Mutating a helical minibinder against a Verrucomicrobiota histidine kinase

The starting design was a 93-residue minibinder, two long helices joined by a loop, laid against a mostly helical surface of a Verrucomicrobiota histidine kinase, possibly a single domain of it. All structures and binding changes here are computed predictions, not observations.

Target: MKVSVSQLLAEKKPQIFSIHAQASVMEAVKEMNERRIGSLLIIDDGKLVGIFTERDVLCRVVVLGISAESTTVGEVMSKNIDTFHPDVTIDSAMAHMTETRHRHVPVVEGDEILGLVSIGDITRYLSRNAENEARNLLNYFTGTYHDS

Starting binder: QEFFDEEIEEIYDEFVRQLEKLIYIQELLEFQLDEFEEEYEGEDDSDDEIYERFFYEYDEEFWELLRELFRIKARIDELKEVIRDLERRRRRQ

The binder's first helix ran along the target from Y145, past L137, A130 and T123, to a basic patch formed by R55, R101 and R103, where binder E35 and E39 made salt bridges. The second helix ran back from target E54, past R124 and A134, to F141. Each variant was compared with the parent sequence, the best design up to that point.

I50D/R75L ranked far better and became the parent sequence. Binder R75 had lain against target E131 and A134, close to the like charge of R135. Leucine packed on all three, plausibly keeping the useful bulk without the repulsion. In the loop, I50 had only grazed target M26 and D50 made no steady contact, though its contribution could not be separated.

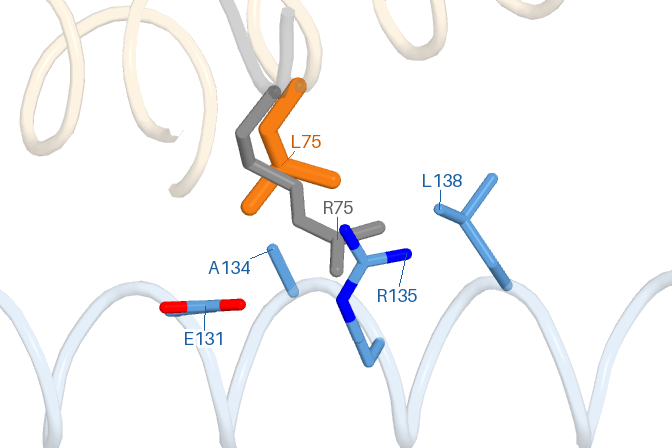
R75L beside target E131, A134, R135 and L138, with the old side chain gray, the new one orange and target residues blue. The close-ups each come from a single predicted structure, whose polar contacts are dashed; the description keeps to bonds found in a majority of the models.

E57Q/Y58W was predicted to be neutral and was not kept. Neither binder position held a steady target contact before or after, which probably explains the indifference.

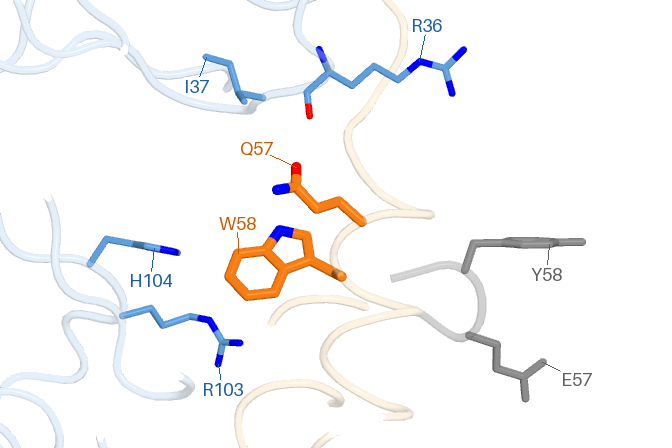
Y58W and E57Q near target R36, I37, R103 and H104, with the old binder laid onto the new pose.

F31M/Y51L ranked about level with the parent sequence, which stayed. Binder F31 had packed on target T98, which methionine hardly reached, and leucine gave up Y51's contact with target V63. Binder E35 also lost its salt bridge to target R101. The contacts do not explain why these losses were tolerated.

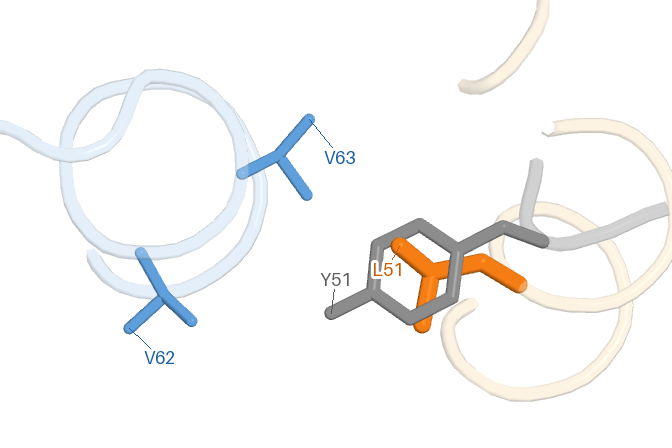
Y51L near target V62 and V63.

E43M/E61K was predicted to be beneficial and was carried forward. Binder E43 had no steady partner in the parent sequence, whereas methionine packed on target L58. Binder E61 had paired with target R103 and hydrogen-bonded to the G120 backbone; lysine paired with target E54 instead, while binder E35 picked up R103. Either the added hydrophobic contact or the rearranged charges could account for the gain.

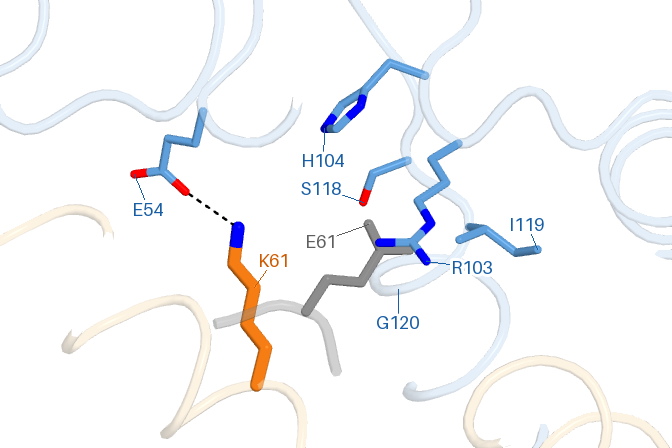
E61K among target E54, R103, H104, S118, I119 and G120.

F55N/L75Y ranked far worse and was dropped. Binder F55 had covered target L58 and V62, and the small, polar asparagine held neither. Tyrosine at 75 kept leucine's partners, reached target L138 and hydrogen-bonded to R135. The lost hydrophobic packing at 55 is the more obvious suspect, although the tyrosine's bulk may also have cost something.

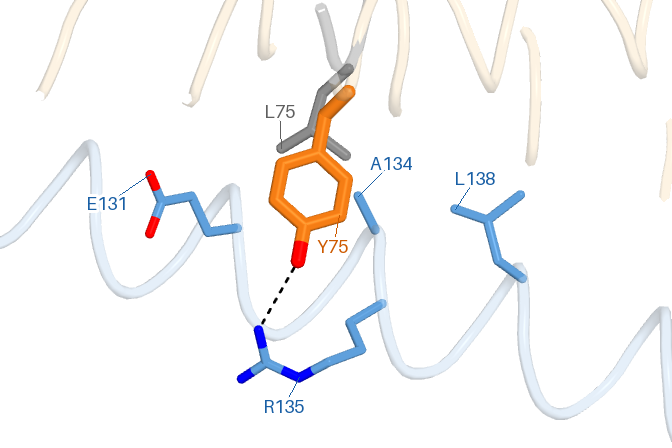
L75Y against target E131, A134, R135 and L138.

The prediction for F15A/L29V was deleterious, so the parent sequence stood. Binder F15 had spanned target L137, L138 and F141, while alanine only brushed L137. Valine at 29 scarcely reached target T123, where leucine had packed. Both mutations removed hydrophobic bulk from the first helix, and this variant alone could not apportion the loss.

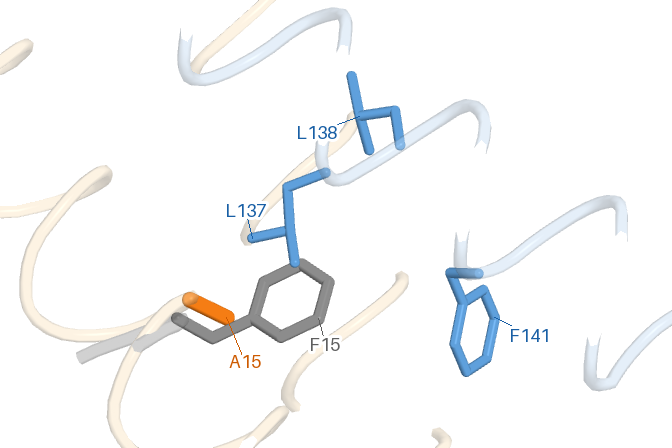
F15A facing target L137, L138 and F141.

Q18A/E35D came out neutral in the prediction and was set aside. Alanine gave up binder Q18's packing and hydrogen bond with target E133, suggesting that these were dispensable. Aspartate at 35 preserved the salt bridges to target R101 and R103, so a shorter side chain apparently sufficed when the charge was retained.

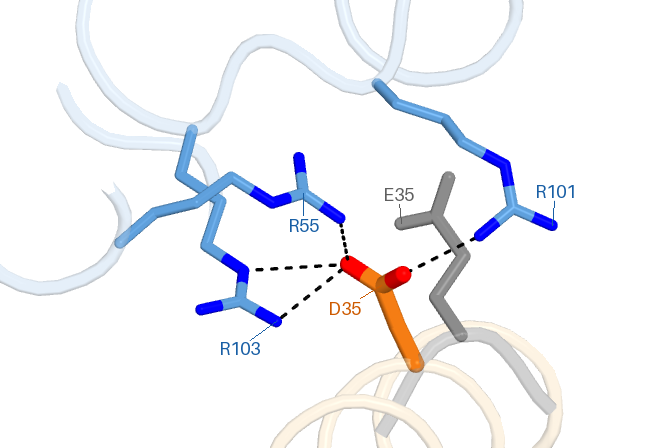
E35D near target R55, R101 and R103.

Y51K/F54L ranked worse and was not adopted. Binder Y51 had rested on target V29, V57 and V62, and lysine made no steady contact. Binder F54 had lain across target V29, M32, N33, E54, V57 and L58, while leucine retained only E54. Losing both rings probably left this largely hydrophobic patch poorly covered.

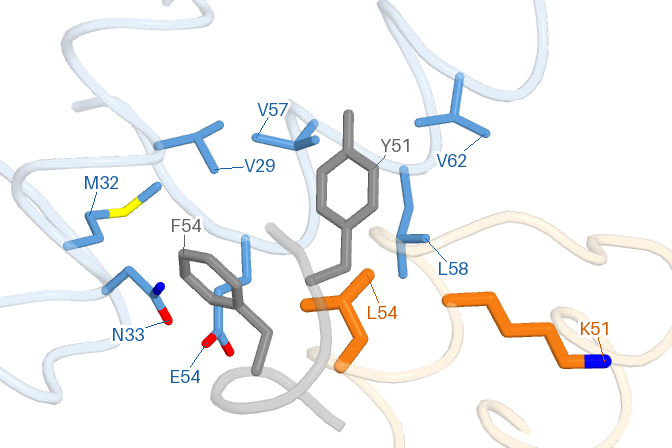
F54L and Y51K by target V29, M32, N33, E54, V57, L58 and V62.

Q18E/E35K was predicted to be strongly deleterious and was discarded. No reliable pose emerged, so only the old contacts offer clues. Binder Q18 had bonded to target E133, and E35 to R101 and R103. Each mutation would set a charge against its own kind, a likely source of repulsion.

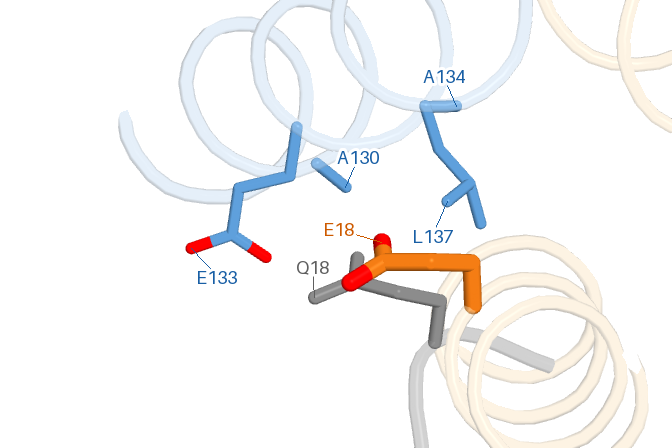
Q18E near target A130, E133, A134 and L137.

Q18T/E68M ranked better and became the new parent sequence. Threonine traded binder Q18's hydrogen bond to target E133 for packing on A134. Binder E68 had hydrogen-bonded to target S127 but sat near the like charge of E131; methionine packed on R124 instead. Relief of that repulsion and added nonpolar contact may both have helped. Elsewhere, binder E35 gained a salt bridge to target R55, and binder Y58 a hydrogen bond to R103.

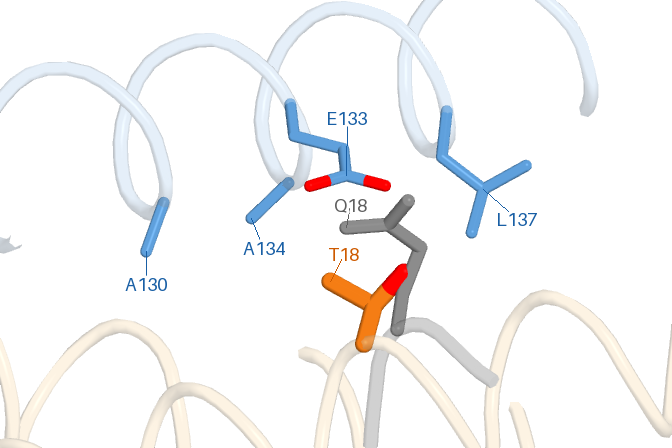
Q18T near target A130, E133, A134 and L137.

D50F/F54W ranked far worse and was rejected. Phenylalanine at 50 added target V29 to the aspartate's contact with M26. Tryptophan at 54 kept target E54 and V57 but exchanged V29 for L58. Meanwhile binder Y51 lost V29, and Y58 lost target E54. The larger rings may have crowded their neighbours, though the contacts hardly explain so large a drop.

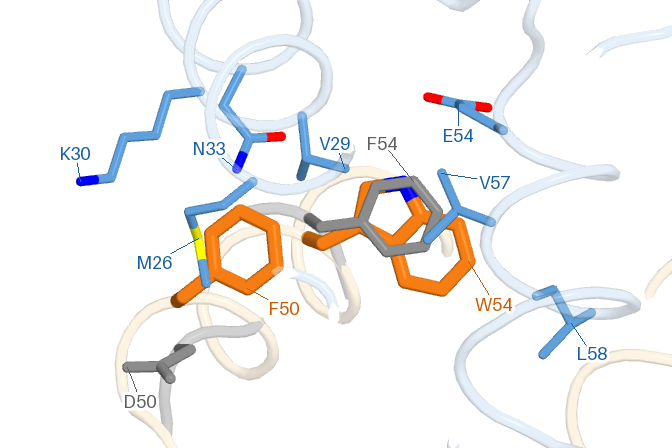
F54W and D50F by target M26, V29, K30, N33, E54, V57 and L58.

For E39R/R89D the prediction was strongly deleterious, and the parent sequence was retained. Binder E39 had bridged target R55 and R103; arginine lost both bridges, packed on L58 and brought a positive charge close to R103. At the far end, D89 hydrogen-bonded to target Y145, which R89 had merely skimmed, but binder E7 and I11 lost that tyrosine. Charge reversal at the basic patch seems the likelier cause.

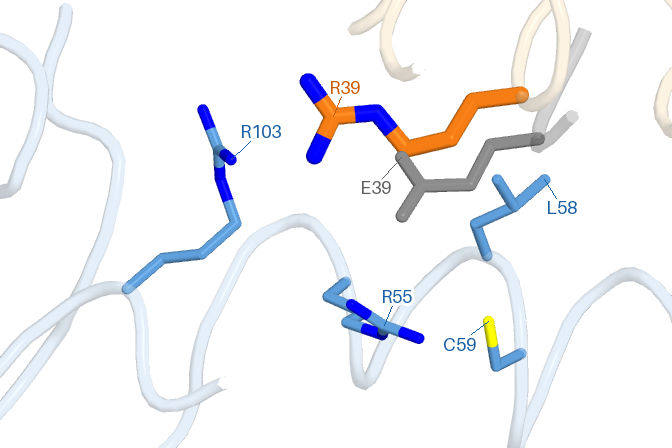
E39R among target R55, L58, C59 and R103.

R53E/F54L left the ranking essentially unchanged and was not taken up. Glutamate removed binder R53's positive charge from beside target R36 and still packed on N33, though without the backbone hydrogen bond. Leucine at 54 held target E54 and V57, and binder Y51 gained V57. Since F54L had ranked worse alongside Y51K, leucine may be tolerable when the tyrosine remains, or R53E may have offset a cost.

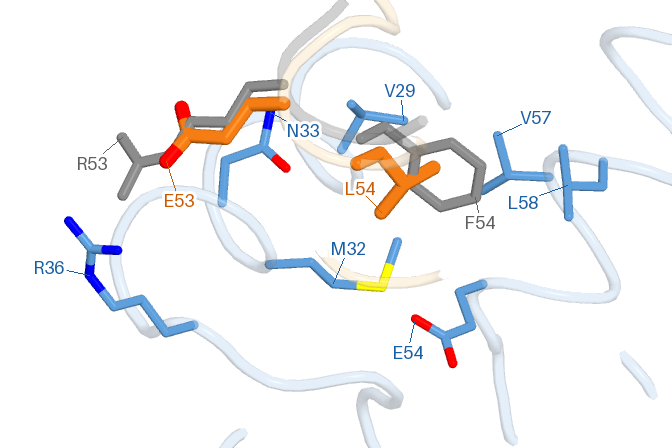
F54L and R53E by target V29, M32, N33, R36, E54, V57 and L58.

E14F/R89K was predicted to be neutral, leaving the parent sequence in place. Phenylalanine packed on target L137 just as binder E14 had, and lysine lost only R89's glancing contacts with target F141, Y145 and S148. Both positions appeared peripheral, with little to gain from these substitutions.

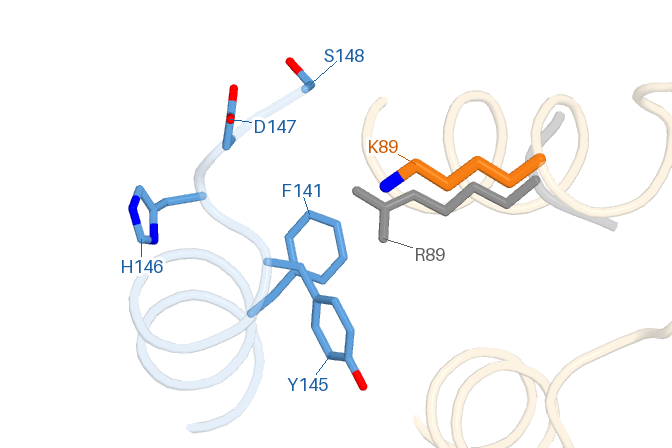
R89K near target F141, Y145, H146, D147 and S148.

L22P/F55E ranked far worse and went no further. Proline still touched target A130, as binder L22 had, but it lacks a backbone amide hydrogen and probably distorted the first helix; binder E7 and I11 lost contacts with target Y145 and Y140. F55 had only grazed target L58 and V62 in this parent sequence, and glutamate made no steady contact. Both variants with a polar residue at 55 thus fared badly, but each carried another mutation.

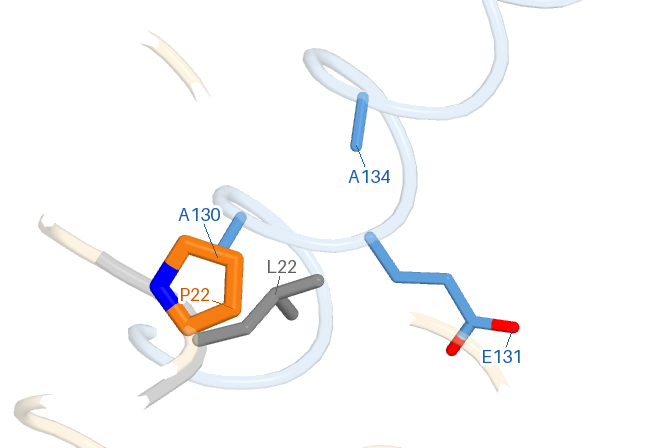
L22P beside target A130, E131 and A134.

With F15A/F62Y the predicted effect was neutral, and it was not kept. Alanine again surrendered binder F15's packing on target L137, L138 and F141, while position 62 had no steady target contact with either ring. Binder T18 and D85 picked up L137 and F141, respectively, perhaps compensating. This points toward L29V in the earlier F15A/L29V loss, although the parent sequences differed.

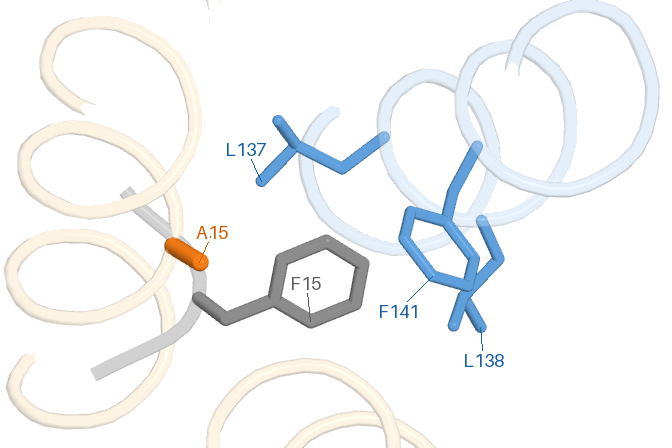
F15A facing target L137, L138 and F141.

I11L/K61R ranked about the same as the parent sequence, which was retained. Leucine packed on target Y140 and Y145 as isoleucine had, and arginine kept lysine's salt bridge to target E54. Both sites seemed to care more about chemical class than exact shape.

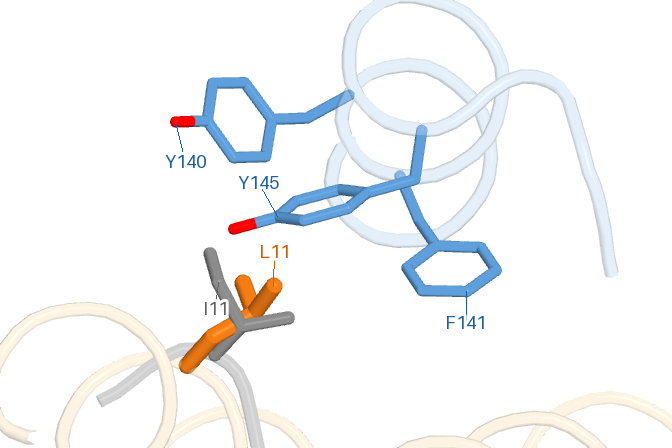
I11L against target Y140, F141 and Y145.

Q32R/L79E was predicted to be strongly deleterious and was dropped. The complex could not be modelled with confidence. Binder Q32 had packed on target I119 and hydrogen-bonded to T123, and L79 had packed on A134 and L138. Each mutation would push a charge into a largely nonpolar contact, and either might have disrupted the interface.

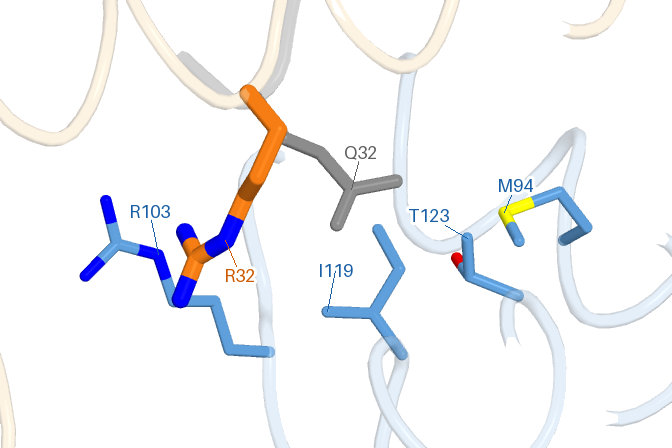
Q32R near target M94, R103, I119 and T123, with the variant laid onto the earlier design's pose.

The best design overall carried Q18T/E43M/I50D/E61K/E68M/R75L. It ranked far better than the start, with a confidently predicted interface.

Final binder: QEFFDEEIEEIYDEFVRTLEKLIYIQELLEFQLDEFEEEYEGMDDSDDEDYERFFYEYDEKFWELLRMLFRIKALIDELKEVIRDLERRRRRQ

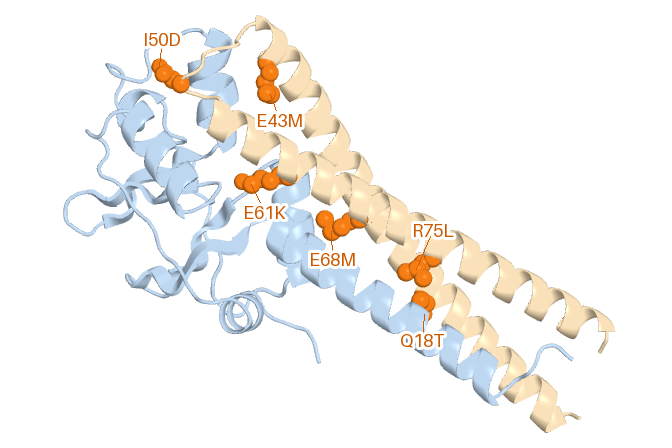
The final complex, with the target pale blue, the binder pale orange and side chains that differ from the start as orange spheres.

Because mutations came in pairs, the preferences at single positions are inferences. Along the target helix from I119 to F141, the predictions favor uncharged, mostly hydrophobic binder side chains: leucine at 22, 29, 75 and 79, methionine at 68, glutamine at 32 and a compact threonine at 18. Near the loop, they favor M43, Y51, F54 and F55 over the target's V29, V57, L58 and V62, with leucine sometimes tolerated at 51 or 54. Binder positions 14, 15 and 62 appeared more forgiving.

The predictions also favor matched charges: acidic residues at binder 35 and 39 facing target R55, R101 and R103, and lysine or arginine at 61 facing target E54. They argue against positive charge at that basic patch, like charges beside target E131, E133 or R135, charged residues at binder 32 or 79, polar residues at 55, enlarging 50 and 54 together, and proline within the first helix.